Substitutions in a minibinder against a C_GCAxxG_C_C family protein

Target, a C_GCAxxG_C_C family protein from Eubacteriales: MSKVEQALKCFEDGFSCSQAVFATYAKDLGMDYETALKVSQAFGGGMGGMQGECGVVTGAYMVISLIHGRTRAEDSEARLTTFRLVKEFSERFKKVYGTTVCKELLEGKSGSHYDMCADYVKNACLILEAILKEENKETK

Starting binder, 80 residues: DDDDQYKNAKEAYKTSKKILKKAKKKGIKGKKGKTIRRLFREIRKWYRLFRYYYRRGDALQFDAFMNIERLAHKIEKAYN

A model of the two together, with the target as the first chain:
């Protein structure tokens, strides 16, 4: 089962979009699955249900942080790499959907908002995987 | 958009209720029948919560709304 399929199943099971994206990748990056679910839950529904920043976007940011984030304040390379990849994710997501904000993504749309959010989960995973794959090639 | 959530939540609830009525009329029993009845009870619970939060302008109305749509998807799959 692909990561995209796993994330979609997590979302279908009733977890937030942030949990679906973050926990699916985090469990294969050395983080305990329950811990990954807990850490990411607050970002659901555009952060606490307030329809701010989309949970698939913040979930992807958390994956980037888990892989590239600094653990020493003086590690400028890790800091700048993490921020560069976060900005790249944001730019690619906006190119597809026009915004990263939950309320704006769903505003004025006809049809199932649940199905739209499932689409955001899928594409966030695809964008994230592309960015991570490209970064691996460039660092070698 | 709150008005869109209200309309969509109400429609999902009505559609799910029709599914339950159809399942009863067809005599659907066993695991499938249990699943349909359980899913509708959950949908009804979330619909009550949605209306409660909606009246108060509470951000949790969005969470309740998304659960209604998710479960409505599941009950349609269970029936079909």
């Amino acid at each position: 089962m692909s990561k995209v399929e796993q994330a979609l199943k997590c979302f279908e099971d009733g977890f937030s979009c942030s949990q679906a994206v973050f926990a699916t990748y985090a469990k294969d990056l050395g983080m305990d699955y329950e811990t990954a679910l807990k850490v990411s839950q607050a970002f659901g529904g555009g952060m606490g249900g307030m329809q701010g920043e989309c949970g698939v976007v913040t979930g992807a940011y958390m994956v980037i942080s888990l892989i590239h984030g600094r653990t020493r304040a003086e590690d400028s390379e890790a800091r700048l790499t993490t921020f560069r990849l976060v900005k790249e994710f944001s730019e690619r997501f906006k190119k597809v959907y026009g915004t990263t904000v939950c309320k704006e993504l769903l505003e004025g749309k006809s049809g199932s908002h649940y199905d739209m959010c499932a689409d955001y989960v899928k594409n966030a995973c695809l964008i994230l995987e592309a960015i991570l794959k490209e970064e691996n090639k460039e660092t070698k | 958009d709150d008005d869109d959530q209200y309309k969509n939540a109400k429609e999902a609830y009505k559609t799910s209720k029709k599914i339950l009525k159809k399942a009863k009329k067809k005599g659907i029993k066993g695991k499938k029948g249990k699943t349909i009845r359980r899913l509708f009870r959950e949908i009804r619970k979330w619909y009550r919560l949605f209306r409660y939060y909606y009246r108060r302008g509470d951000a949790l109305q969005f969470d309740a709304f998304m659960n209604i749509e998710r479960l409505a998807h599941k009950i349609e799959k269970a029936y079909n």

The target site combines helical residues, including Glu12, Cys102, Leu106, His113, Tyr114 and Cys117, with glycine-rich loops carrying Met50 and Gln51. The binder meets it mainly through helix 3, with Gln5 reaching over from helix 1. Every structure and binding change here is a computational prediction, not an observation. Each round modifies the best design so far, the template.

Round 1 is A59V, at a helix 3 alanine resting against target Met50. The substitution leaves predicted binding about as it is. Valine touches the same methionine, and binder His73 now contacts target Tyr114, but the extra bulk apparently adds little. The template stays.

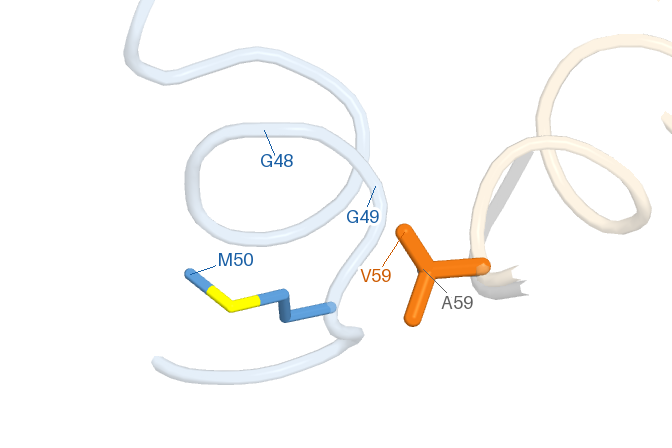
A59V beside target Gly48, Gly49 and Met50, with the old side chain gray, the new one orange and the target's residues blue. The close-ups each come from a single predicted structure, whose polar contacts are dashed; the discussion ignores those that don't recur across predictions.

Round 2 is I68V, trimming a helix 3 residue with no steady target contact. Predicted affinity increases, and this becomes the template. Valine also stays off the target, while binder Asn8 gains a hydrogen bond to the backbone of target Gly111. The effect is presumably indirect, perhaps through how the binder's helices settle together.

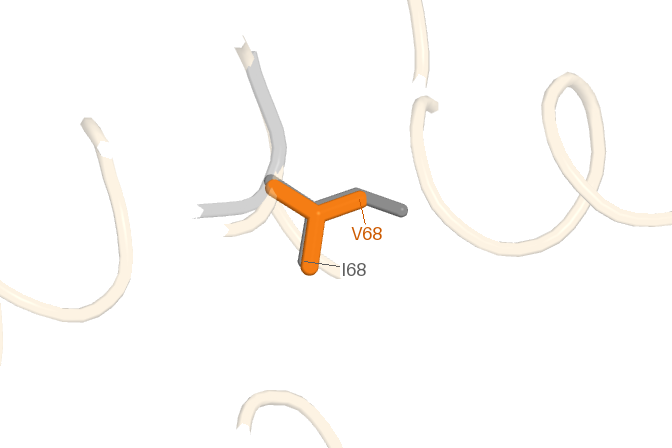
I68V, with no target residue near enough to draw.

Round 3 pairs Q5K with E69L. Binder Gln5 hydrogen-bonds to target Gln51, while binder Glu69 lies against target Ser112, His113 and Tyr114, hydrogen-bonding to the backbone of the latter two. With both in place, the binder is predicted to underperform the template badly. The pose shifts, both new side chains only graze the target, and binder Phe65 and Met66 lose target His113 and Tyr114, respectively. Leucine's side chain cannot accept backbone hydrogen bonds, a plausible cause, though the lysine may share the blame.

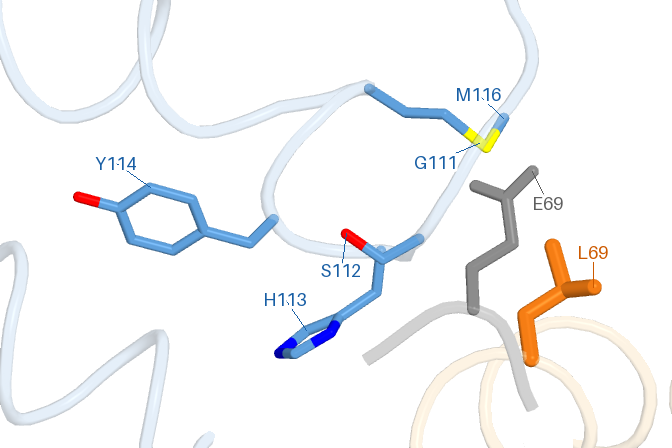
E69L with target Gly111, Ser112, His113, Tyr114 and Met116.

Round 4 combines R70T and H73F in helix 3. Arg70 contacts target Glu12, Gly14 and Tyr114 and hydrogen-bonds to the Glu12 backbone; His73 leans on Tyr114. The pair greatly weakens predicted binding, and no reliable pose emerges. Threonine lacks arginine's reach and charge, and phenylalanine lacks histidine's polar nitrogens, so either could be responsible.

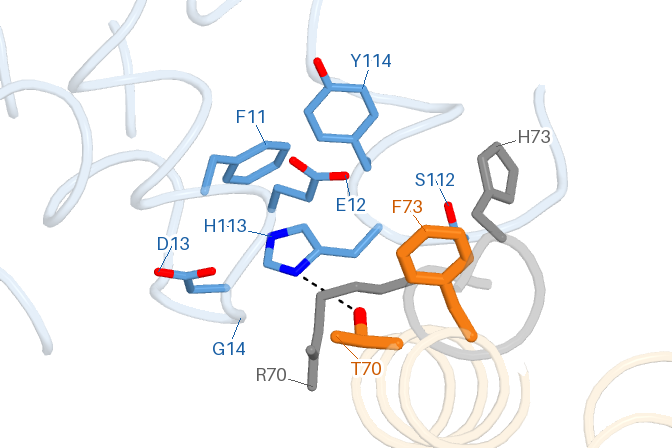
R70T and H73F near target Glu12, Gly14 and Tyr114.

Round 5 makes N8L, R44K, K45E and A59V. Asn8 in helix 1 hydrogen-bonds to the backbone of target Gly111, Ala59 touches target Met50, and the helix 2 residues Arg44 and Lys45 have no steady contact. Predicted affinity rises, and all four carry forward. Leu8 trades the hydrogen bond for packing against target His113, Val59 stays on Met50, and positions 44 and 45 remain off the interface. Leucine against the histidine ring is a tempting explanation, especially as A59V alone was neutral, but nothing isolates it.

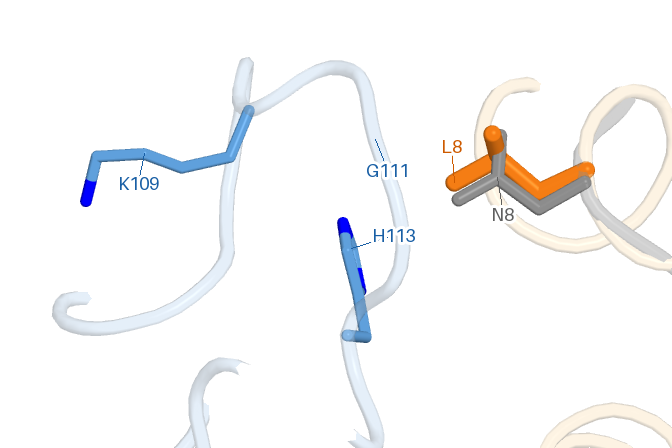
N8L with target Lys109, Gly111 and His113.

Round 6 brings F62Q, F65H, E69Q and K74Q, all in helix 3. Phe62 sits among target Gly45, Gln51, Cys102 and Leu106, Phe65 against His113, Glu69 on the His113 and Tyr114 backbone, and Lys74 at Glu12. With these changes, the binder falls far below the template in predicted binding and has no dependable placement. Losing hydrophobic packing and charged contacts together is probably too much.

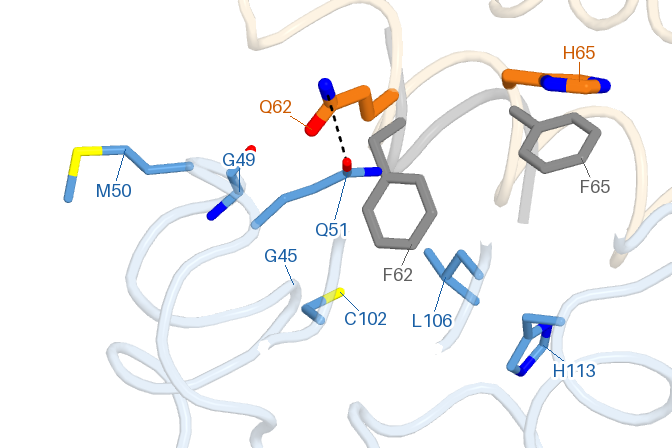
F62Q and F65H near target Gly45, Gln51, Cys102, Leu106 and His113.

Round 7 is A72L with I75M, at helix 3 positions without steady target contacts. The substitutions strengthen predicted binding, and both join the template. Neither new residue engages the target, but neighboring binder His73 now touches and hydrogen-bonds to target Glu12. Altered packing within the binder may present this stretch of helix better, though the two effects cannot be separated.

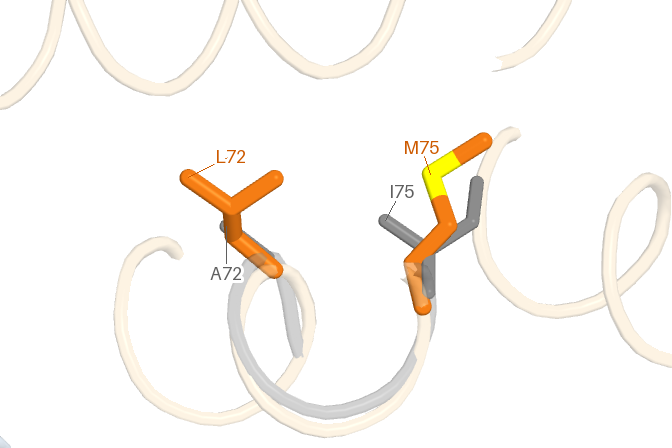
A72L and I75M, with no target residue within drawing range.

Round 8 changes helix 1 with D4E, Q5M and E11K, and helix 3 with F65N. Binder Asp4 hydrogen-bonds to the backbone of target Gly108, Gln5 bonds to target Gln51, and Phe65 covers target His113; binder Glu11 has no steady partner. Predicted affinity drops sharply, leaving the pose uncertain. Methionine cannot replace the amide's hydrogen bonding and asparagine offers little packing surface, so there are several suspects.

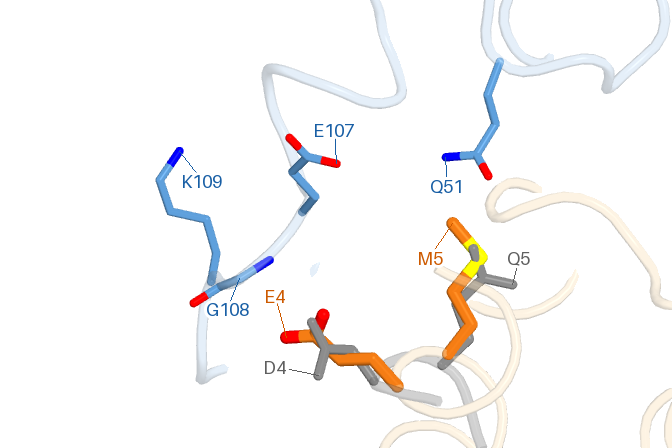
D4E and Q5M laid onto the template's pose, near target Gln51, Glu107, Gly108 and Lys109.

Round 9 is F62N alone, replacing the ring nestled among target Gly45, Gln51, Cys102 and Leu106. With asparagine there, the binder is predicted to do far worse than the template, and it cannot be placed with confidence. This time one position is responsible. A small polar amide probably leaves a largely nonpolar patch unfilled.

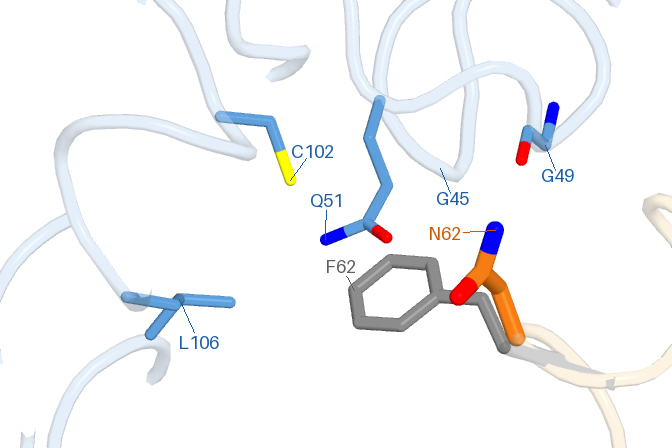
F62N laid onto the template's pose, with target Gly45, Gly49, Gln51, Cys102 and Leu106.

Round 10 makes D1E, L8E, M66P and K74I. Binder Asp1 just brushes target Glu107, Leu8 lies on His113, Met66 spans His113, Tyr114 and Cys117, and Lys74 meets Glu12. The set severely weakens predicted binding, with no trustworthy pose. Proline is an obvious suspect because it tends to break a helix, but putting charge at position 8 and removing it at 74 could also hurt.

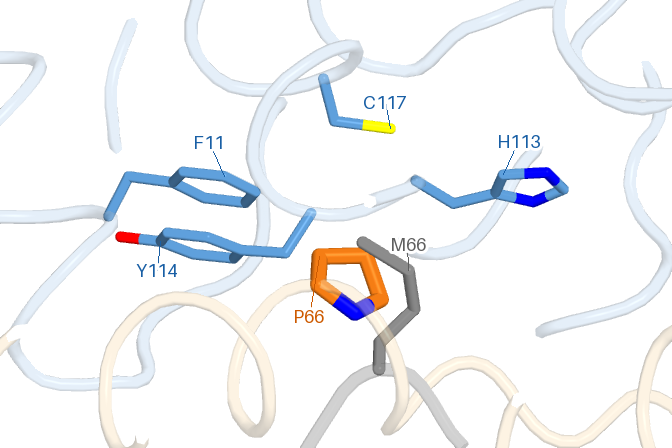
M66P laid onto the template's pose, near target Phe11, His113, Tyr114 and Cys117.

Round 11 pairs F65V, at the ring against target His113, with R70M, at the arginine contacting target Glu12, Gly14 and Tyr114. Predicted affinity is much lower, and the docking is unresolved. Valine likely falls short of the histidine, while methionine keeps some of arginine's length but loses its charge and hydrogen-bond donors.

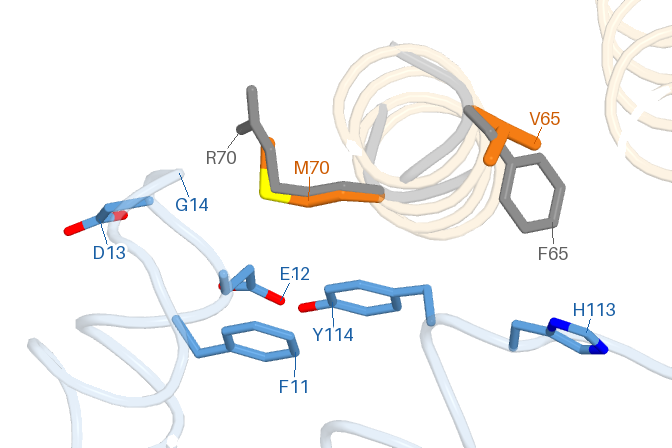
R70M and F65V laid onto the template's pose, near target Glu12, Gly14, His113 and Tyr114.

Round 12 is Q5V alone, at the helix 1 glutamine bonded to target Gln51. With valine in place, the binder trails the template by a wide predicted margin and lacks a convincing pose. Valine is short, nonpolar and less comfortable in a helix. Together with the lysine and methionine variants, this suggests that the position needs a neutral amide with enough reach.

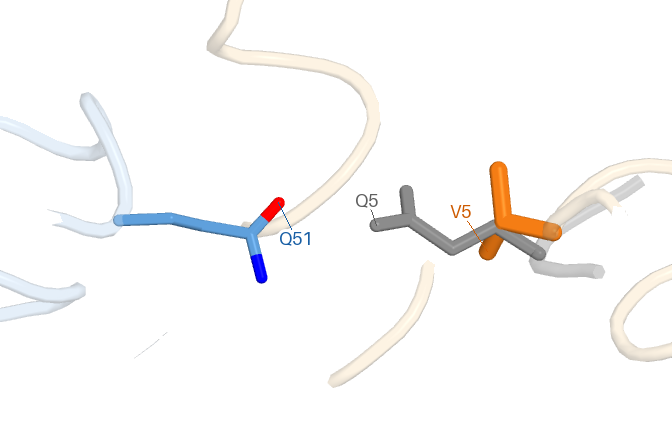
Q5V laid onto the template's pose, beside target Gln51.

Round 13 combines D2F, V59G, F65E and K77L. Binder Asp2 has no steady contact, Val59 skims target Gly48, Gly49 and Met50, Phe65 rests on target His113, and Lys77 forms a salt bridge with target Glu12. The substitutions weaken predicted binding drastically, and no clear pose remains. The aromatic contact and salt bridge are both removed, and glycine may loosen helix 3, so the cause is ambiguous.

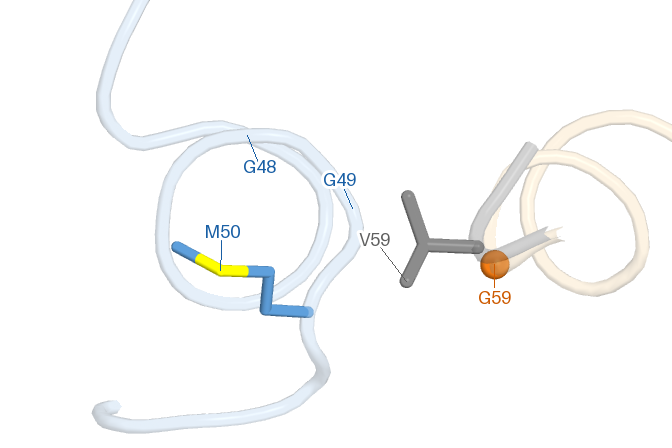
V59G laid onto the template's pose, near target Gly48, Gly49 and Met50.

Round 14 makes L8F, V59L, F62V and H73Q. Binder Leu8 touches target His113, Val59 skirts the Met50 loop, Phe62 occupies the Cys102 and Leu106 patch, and His73 engages Glu12 and Tyr114. Predicted affinity falls steeply, without a reliable placement. Valine is hydrophobic but much smaller than phenylalanine, which fits a need for bulk at 62, although the other changes may contribute.

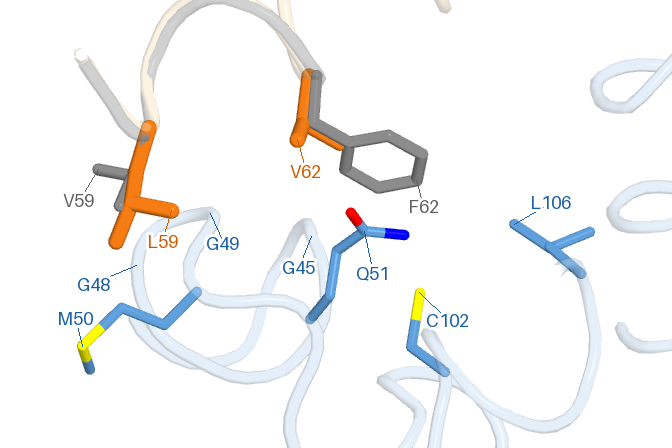
F62V and V59L laid onto the template's pose, near target Gly45, Met50, Gln51, Cys102 and Leu106.

Round 15 is K74Y, replacing a helix 3 lysine that lies against target Glu12. With tyrosine in place, the binder is predicted to perform far below the template. Tyr74 contacts Glu12 and even hydrogen-bonds to its backbone, but binder Arg70 stops packing against that glutamate and His73 loses it altogether. The new bond apparently cannot offset the lost positive charge and the disturbed neighbors.

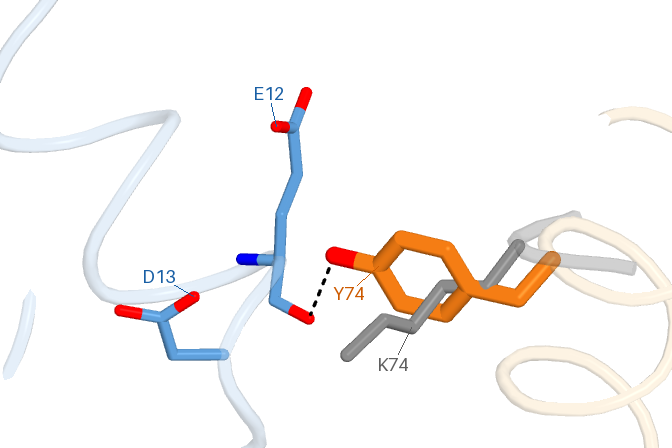
K74Y beside target Glu12 and Asp13.

Round 16 combines L8M, F65M, H73Y and K74A. Binder Leu8 and Phe65 both touch target His113, His73 contacts Tyr114 and hydrogen-bonds to Glu12, and Lys74 also meets Glu12. The set greatly weakens predicted binding. Both methionines still reach His113 and Tyr73 keeps the packing, but its hydrogen bond is gone and Ala74 has no steady contact. Binder Arg70 also stops packing on Glu12, and Asp4 loses its bond to target Gly108. A weaker hold on Glu12 is a plausible contributor.

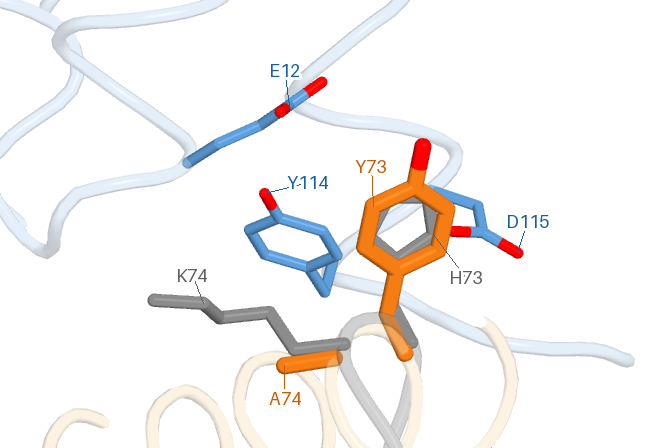
H73Y and K74A with target Glu12, Tyr114 and Asp115.

The best design is the round 7 template, carrying N8L, R44K, K45E, A59V, I68V, A72L and I75M. It is predicted to bind far better than the start, with a confidently modelled interface.

Its sequence: DDDDQYKLAKEAYKTSKKILKKAKKKGIKGKKGKTIRRLFREIKEWYRLFRYYYRRGDVLQFDAFMNVERLLHKMEKAYN

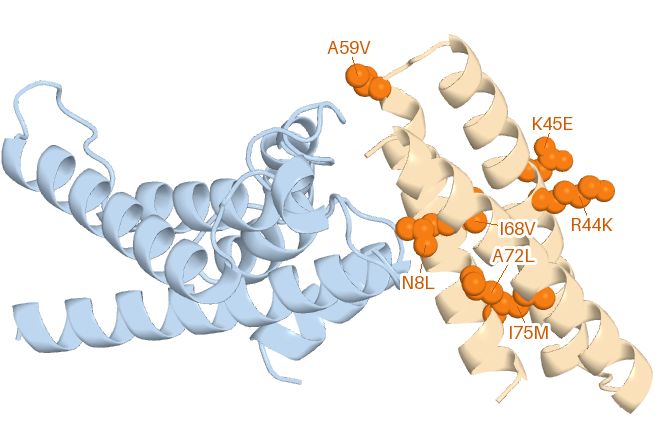
The final complex, with the target pale blue, the binder pale orange and side chains that differ from the start as orange spheres.

For this target, the predictions favor a large hydrophobic ring at binder position 62, against target Cys102 and Leu106, and glutamine at 5 to pair with target Gln51. Around target Glu12 they favor the binder's Arg70, His73, Lys74 and Lys77, a cluster of basic and hydrogen-bonding side chains. Positions 5, 62 and 74 have the clearest support, since single substitutions there were each very costly.

On evidence from combined substitutions, they also favor nonpolar binder residues around target His113 (Leu8, Phe65 and Met66), with binder Glu69 and Asp4 bonding to the target backbone. Avoid shrinking Phe62, stripping charge or donors from around Glu12, or putting proline in helix 3. The predicted gains came with the starting interface's main side chains kept, and mostly involved positions beside or away from the contact surface.